Student: The target is a bacterial HicA family toxin from a type II toxin-antitoxin system.

Target sequence: MKLPRDVSGADLAKRLGRLGYKITRQTGSHLRLSTSEHGQHHVTIPNHDPLKVGTLAGILGDVAAHFEISREELIQRLFG

Starting minibinder: DYSPKEQELIFLTFDIGVLARRIAKKGGPEIAKYYKYLAKYLIDKANKILEEGVTEESIEAYKKTKKKLEKELKKLQ

The predicted pose of the binder on its target:
């Protein structure tokens, strides 16, 4: 299983729609997303192209922890 | 594509961050030994990879995430 290079904030936000996330607020530099799937949860994504790898890993970790799913399952659902 | 070692460090960084979040959310003394063992395991694997020519961006992400995990581990004492 492979993590794609050069994921943008906008692309990640779109892919998170697969887990029920919707954009609830946008500033010039950040996107705030919310889901009610598996409980209420919010994430903030920098609107950068590409995201720094540390930022991507942090957001994905937060999402995986909320949904209580493995790294492999999350990456498959978002990028598979 | 990331090289295999770079991707391994990124995934270890991911797993370290998830562990930090689990400790922050649900840490307790009855499972503290397990969390400390798992943290050492992940950190030791990541440290071996740092010697193998990964990017500074990935190293920086790992070090930042490791610091968060260490902060949460101290709360279990």
């Amino acid at each position: 299983m492979k993590l794609p290079r050069d994921v943008s904030g906008a692309d990640l936000a779109k892919r998170l729609g697969r887990l029920g996330y919707k954009i609830t607020r946008q500033t010039g530099s950040h996107l705030r997303l919310s889901t009610s799937e598996h409980g209420q949860h919010h994430v903030t994504i920098p609107n950068h192209d590409p995201l720094k790898v540390g930022t991507l890993a942090g957001i994905l970790g937060d999402v995986a922890a909320h949904f209580e799913i493995s790294r492999e399952e999350l990456i498959q659902r978002l990028f598979g | 594509d990331y090289s295999p070692k770079e991707q391994e460090l990124i995934f270890l960084t991911f797993d370290i961050g998830v562990l930090a979040r689990r400790i922050a959310k649900k840490g307790g003394p009855e499972i503290a030994k397990y969390y400390k063992y798992l943290a050492k395991y992940l950190i030791d694997k990541a440290n071996k990879i740092l010697e193998e020519g990964v990017t500074e961006e990935s190293i920086e992400a790992y070090k930042k995430t490791k610091k968060k995990l260490e902060k949460e581990l101290k709360k279990l004492q």

Tutor: Every structure and binding effect here is a computer prediction, not a measurement.

Student: What is the expected effect of Y2F, F11L and R21Y together? On the target, the binder's Tyr2 touches Arg5, its Phe11 touches Leu3, Arg71 and Ile75, and its Arg21 meets Ala65 and salt-bridges Asp62.

Tutor: They are expected to diminish binding greatly. No reliable pose emerges, so contacts cannot single out a culprit.

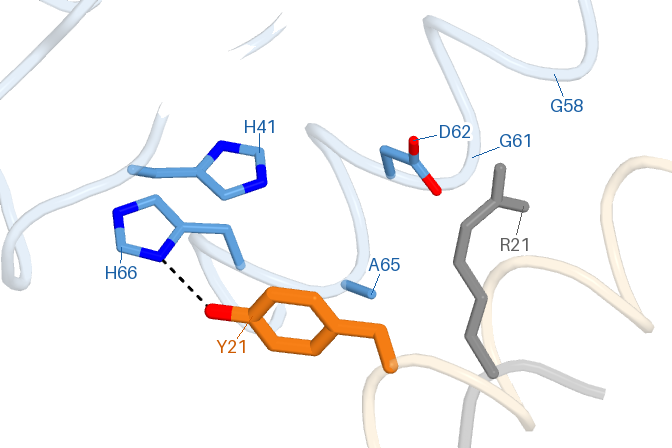
R21Y near target Asp62 and Ala65, with the old side chain gray, the new one orange and target residues blue. Throughout, dashed lines are the polar contacts of just the one model drawn; a bond that most other predictions lack is treated as absent in the text.

Student: What is the likely outcome of Y2W, I10F and R21Y? The additional position, binder Ile10, rests on target Val53.

Tutor: Probably diminished binding. Trp2 and Phe10 reach more of the target, including Leu3, but Tyr21 loses the salt bridge, and binder Gln7 loses its hydrogen bonds to the target backbone. The larger rings may disturb the fit.

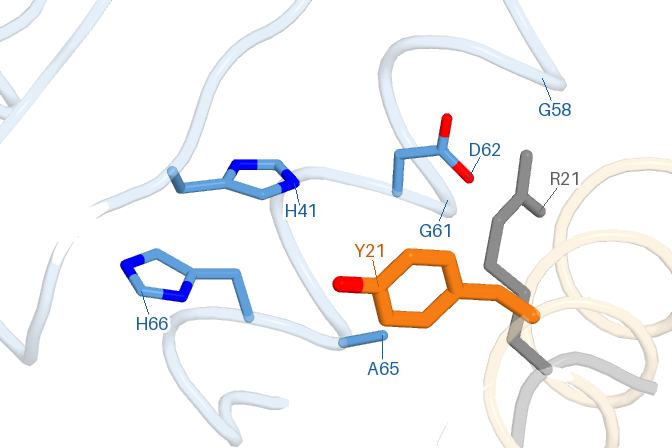
R21Y beside target Gly61, Asp62 and Ala65.

Student: Would D1T, E57V and S58K strengthen the grip? Binder Asp1 pairs with target Lys2, while binder Glu57 hydrogen-bonds to the backbone of target Val53, which binder Ser58 grazes.

Tutor: No, the predicted grip is far weaker, with no dependable pose. Removing two acids and adding a lysine may suit this positively charged part of the target poorly.

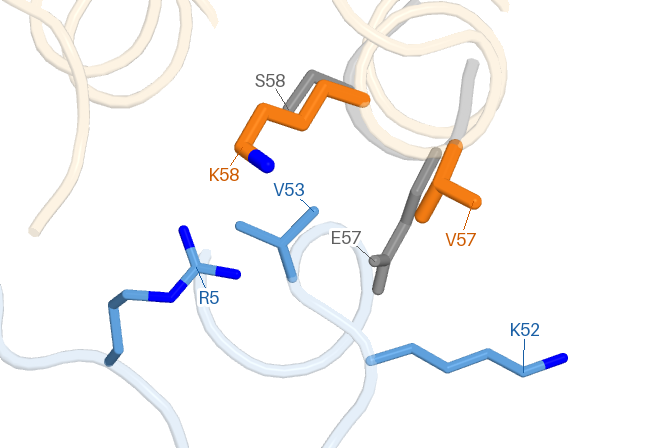
E57V and S58K laid onto the earlier pose, near target Arg5, Lys52 and Val53.

Student: Is T13V an improvement or a regression? Thr13, in the binder's first helix, has no lasting target contact.

Tutor: Neither; it is predicted to perform on par. Val13, similar in shape to threonine, only brushes target Ala57. The starting design remains our template, the best so far.

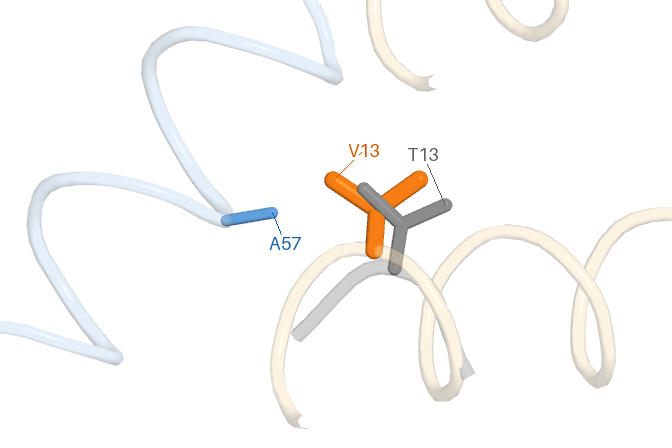
T13V beside target Ala57.

Student: What effect should T13V have alongside G17T and R21K? Binder Gly17 also lacks a steady contact, while Arg21 meets target Asp62 and Ala65.

Tutor: This variant is expected to enhance binding, and it becomes the template. Val13 rests on target Ala57, Thr17 covers target Gly58 and Gly61, and Lys21 keeps arginine's partners. Glycines leave a helix surface exposed, which threonine plausibly fills, though its contribution is not isolated.

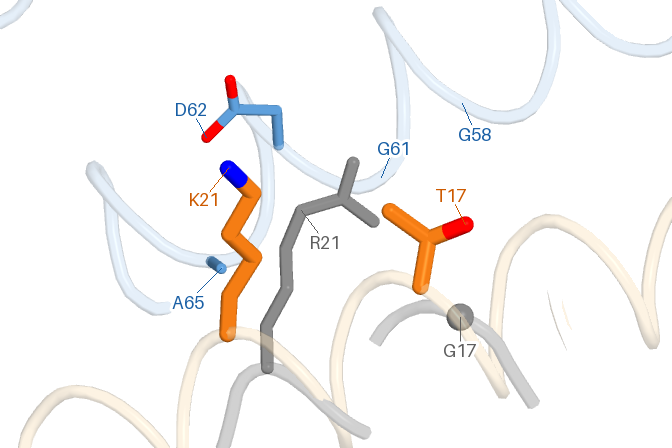
R21K and G17T facing target Gly58, Gly61, Asp62 and Ala65.

Student: What outcome is expected from E57K? Glu57, in the binder's third helix, lies against target Val53 and hydrogen-bonds to its backbone.

Tutor: Probably diminished binding. Lys57 holds no steady contact. It cannot accept a hydrogen bond, and nearby target Lys52 may repel it.

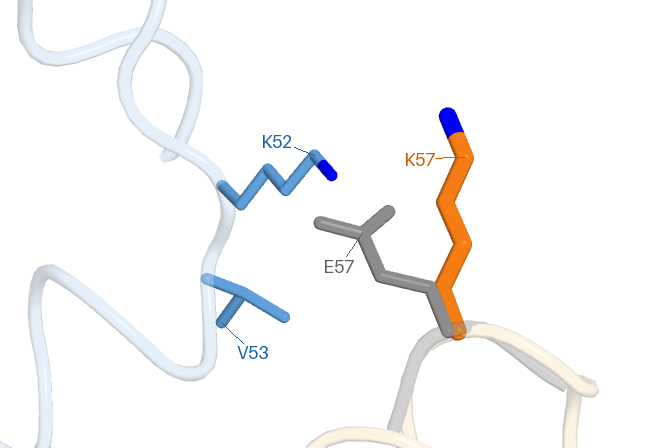
E57K near target Lys52 and Val53.

Student: Would E57F, at that same contact, tighten the grip?

Tutor: No, it weakens the modelled grip. Phe57 still lies against target Val53, but nonpolar contact apparently cannot replace the hydrogen bond.

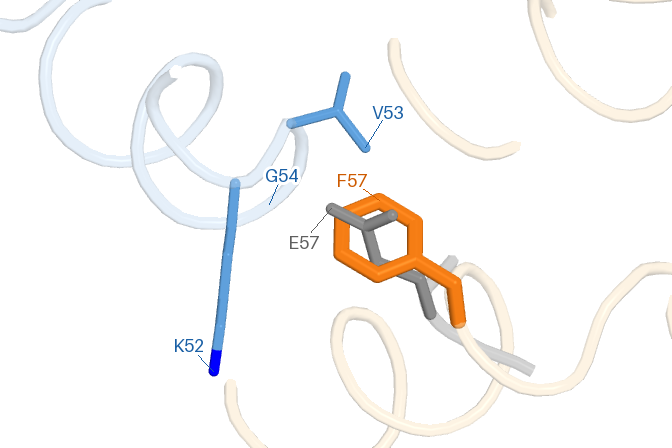
E57F near target Lys52, Val53 and Gly54.

Student: And is E57A an improvement or a regression?

Tutor: A predicted regression. The alanine scarcely reaches target Val53. These three very different replacements all lose the backbone hydrogen bond, suggesting that glutamate's carboxylate is what matters.

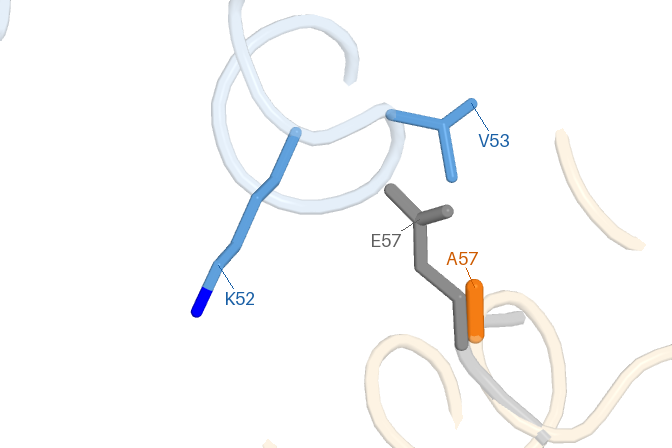
E57A near target Lys52 and Val53.

Student: What should V18A do to binding? Val18, in the binder's first helix, sits against target Gly61 and Ala65.

Tutor: It is expected to enhance binding greatly, and the template takes it on. Ala18 still touches target Gly61, and binder Lys26 gains a salt bridge to target Glu68. A smaller side chain probably lets the helices settle together more comfortably.

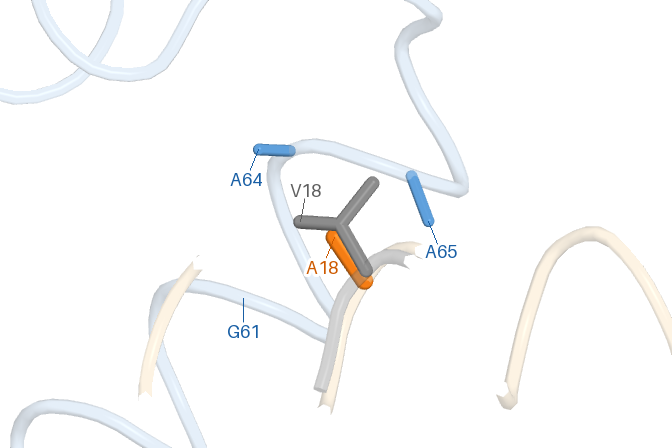
V18A opposite target Gly61, Ala64 and Ala65.

Student: What is the likely result of K21E? Binder Lys21 forms a salt bridge with target Asp62.

Tutor: Probably unchanged binding, so lysine stays. Glu21 still touches target Asp62 despite their like charges. The bridge seems to contribute little, perhaps because water screens it.

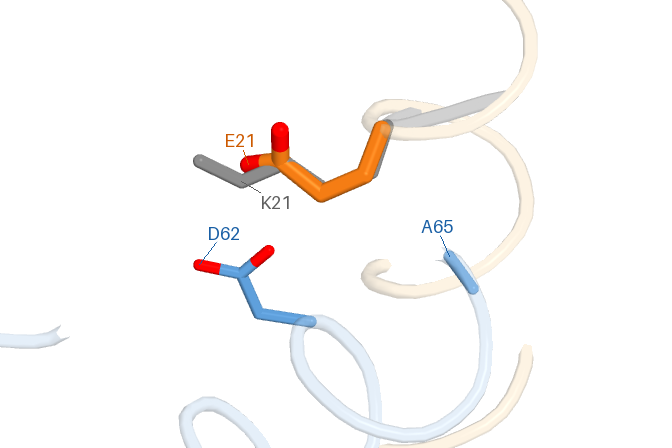
K21E beside target Asp62 and Ala65.

Student: Would T17Y, A18I and K21L strengthen the hold? The old residues touch target Gly58, Gly61 and Asp62, respectively.

Tutor: No, the computed hold is much weaker. The replacements also reach target Ala57, Ala64 and Ala65, but binder Val13 loses target Ala57 and binder Phe14 loses target Leu74. The added bulk may wedge the helices apart.

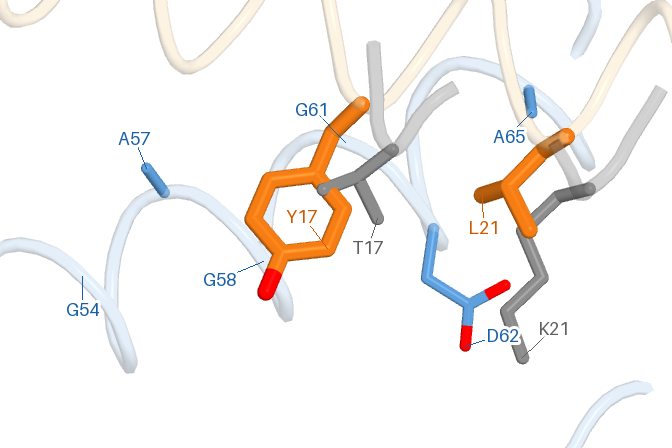
T17Y and K21L along target Ala57, Gly58, Asp62 and Ala65.

Student: Is I59V a step forward or back? Ile59, in the binder's third helix, makes no regular target contact.

Tutor: Neither; predicted binding is on par, and isoleucine stays. Val59 likewise sits away from the target.

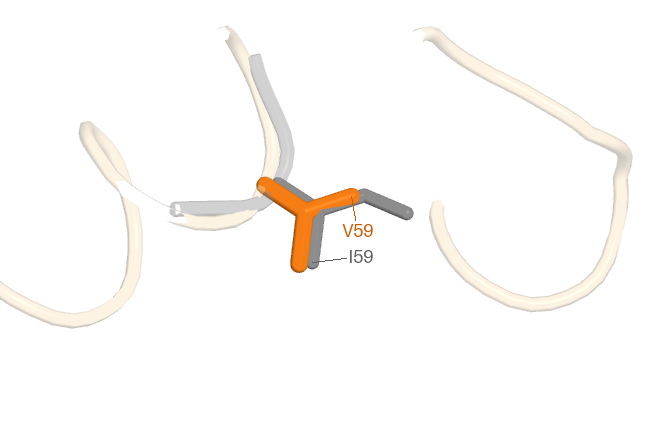
I59V, with no target residue near enough to draw.

Student: What effect is expected from V13A? Binder Val13 rests on target Ala57.

Tutor: It is expected to diminish binding sharply. Ala13 only skims that residue. Since threonine and valine performed alike earlier, this position seems to need a branched side chain of about their size.

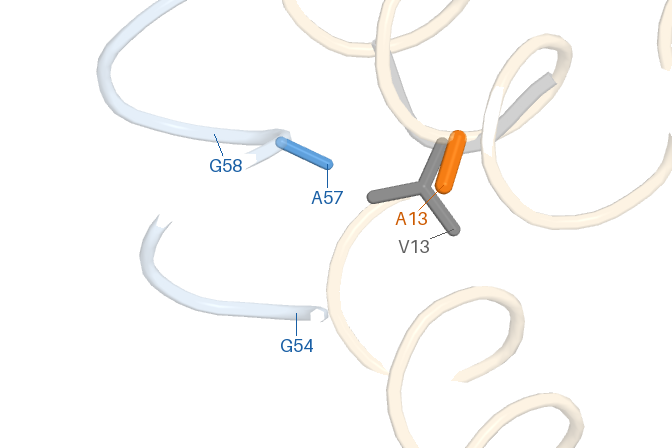
V13A near target Gly54, Ala57 and Gly58.

Student: How is T17I likely to turn out? In the template, Thr17 lies on target Gly58.

Tutor: Probably much diminished binding. Ile17 touches target Gly58 and Gly61, but elsewhere the binder loses contacts with target Lys52, Gly54 and Glu68. Isoleucine may be too large here, or threonine's hydroxyl may matter.

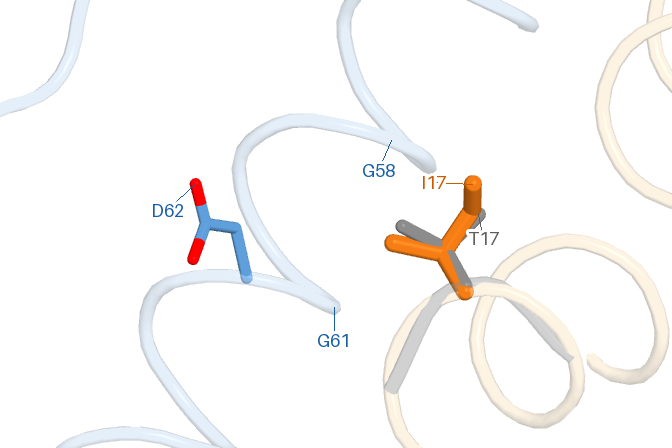
T17I against target Gly58, Gly61 and Asp62.

Student: Would R22L improve the grip? Binder Arg22 leans on target Ala65.

Tutor: No, the predicted grip weakens. Leu22 keeps that contact, and binder Lys25 gains a hydrogen bond to the backbone of target His66, so the contacts do not explain the decline.

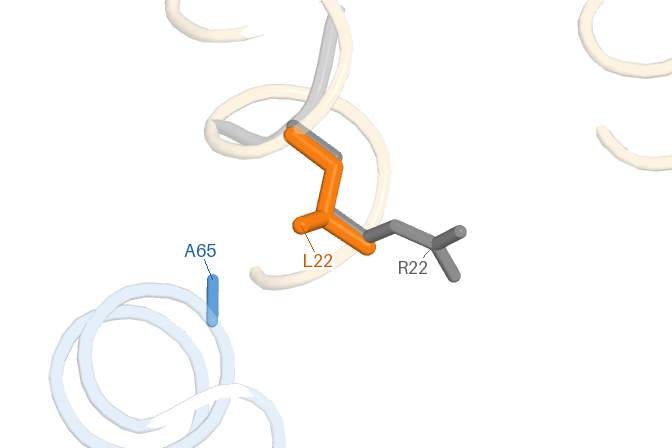
R22L beside target Ala65.

Student: Is the variant with A18V, K21R and R22K an improvement or a regression? Those positions currently meet target Gly61, Asp62 and Ala65, respectively.

Tutor: A large predicted regression. Val18 still touches target Gly61 and Arg21 keeps the salt bridge, but Lys22 loses steady contact. Restoring valine reverses an earlier gain and is a likely cause, though the other swaps may contribute.

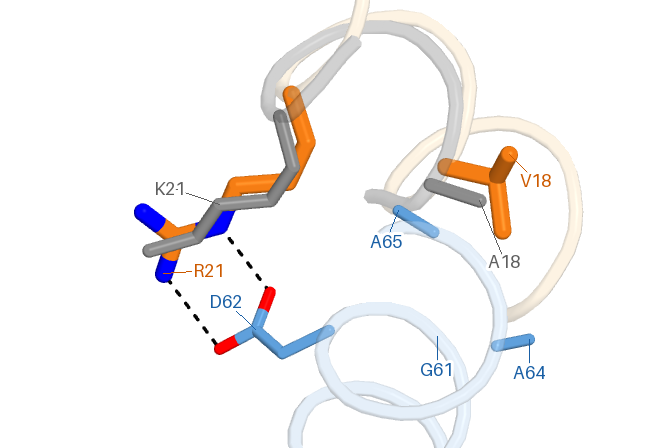
K21R and A18V near target Gly61, Asp62, Ala64 and Ala65.

Student: What should we expect from L69F? Leu69, in the binder's third helix, has no persistent target contact.

Tutor: It is expected to enhance binding greatly, and it joins the template. Phe69 also stays off the target, but Ile43 in the binder's second helix now meets target Thr55 and Gly58. The ring may repack the binder and so reposition that helix.

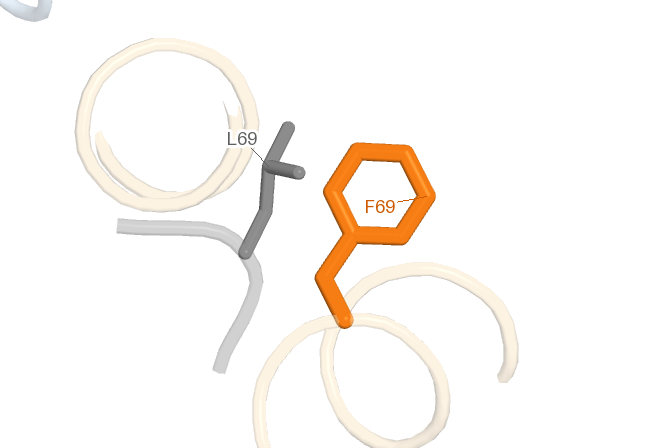
L69F, with the old binder laid onto the new pose and no target residue near enough to draw.

Student: What is the likely outcome of Y2D, I10V and F14Y? Binder Tyr2 touches target Arg5 and Val53, binder Ile10 shares Val53, and binder Phe14 nestles among target Leu60, Gly61, Ala64, Arg71 and Leu74.

Tutor: Probably far poorer binding, and no trustworthy pose is found. Trimming two nonpolar contacts while pushing a hydroxyl into a largely greasy pocket could explain it.

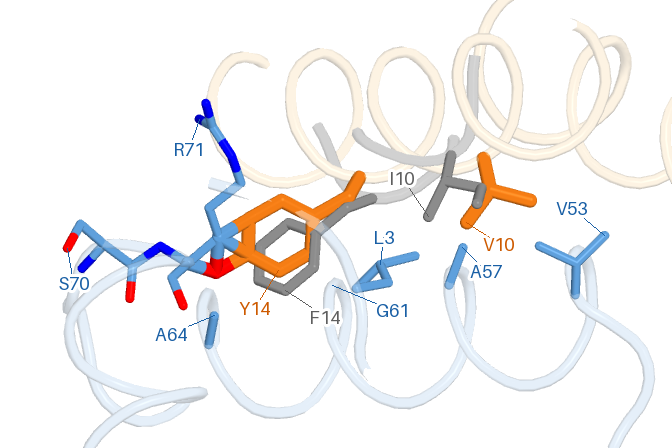
F14Y and I10V among target Leu3, Val53, Gly61, Ala64 and Arg71.

Student: Would E6D, F14I and K21L strengthen the grip? Binder Glu6 pairs with target Arg5, Phe14 fills that pocket, and binder Lys21 pairs with target Asp62.

Tutor: No, the modelled grip is far weaker. Both salt bridges vanish, Ile14 misses target Gly61, Ala64 and Leu74, and the binder's second helix loses contacts. An underfilled pocket is a plausible cause, though the swaps cannot be separated.

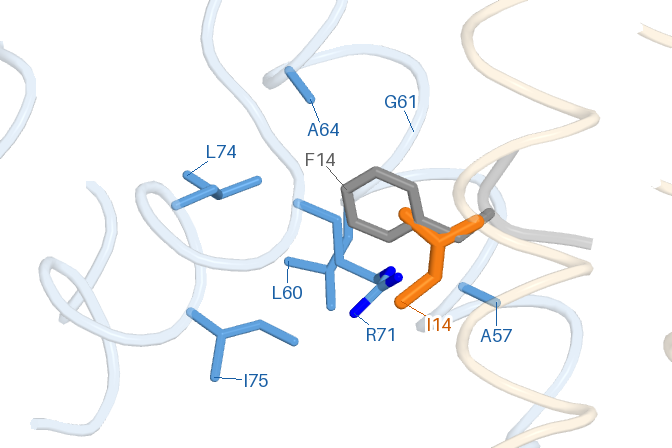
F14I among target Ala57, Leu60, Ala64, Arg71 and Leu74.

Student: Which design comes out best overall?

Tutor: The one carrying T13V, G17T, V18A, R21K and L69F, which is predicted to bind far better than the start.

Final sequence: DYSPKEQELIFLVFDITALAKRIAKKGGPEIAKYYKYLAKYLIDKANKILEEGVTEESIEAYKKTKKKFEKELKKLQ

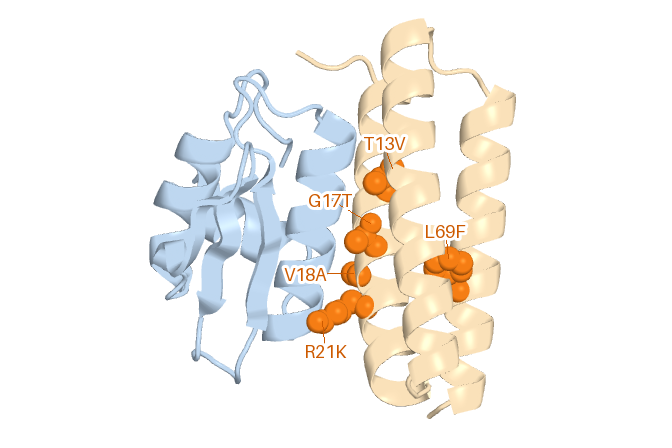
The final complex, with the target pale blue, the binder pale orange and side chains that differ from the start as orange spheres.

Student: So what does this target want from a binder?

Tutor: The predictions favor a first helix fitted closely against target Ala57, Gly58 and Gly61. That means a small branched residue at binder position 13, threonine at 17 and alanine at 18. They disfavor shrinking 13 or enlarging 17 or 18, even when the larger residue touches more of the target.

They also favor keeping binder Phe14 in its nonpolar pocket, with Tyr2, Ile10 and Phe11 covering neighboring surface, although these were changed only in combinations. Binder acids complement target Lys2, Arg5, Lys52 and Arg71, and binder position 57 prefers glutamate to lysine, phenylalanine or alanine. Charge at binder position 21 seems to matter little, whereas 22 prefers arginine to leucine.

Finally, they favor phenylalanine at binder position 69, away from the interface. With it, the second helix lays Ile43 against the target, while binder Asn47 hydrogen-bonds to target Gly54 and Thr55.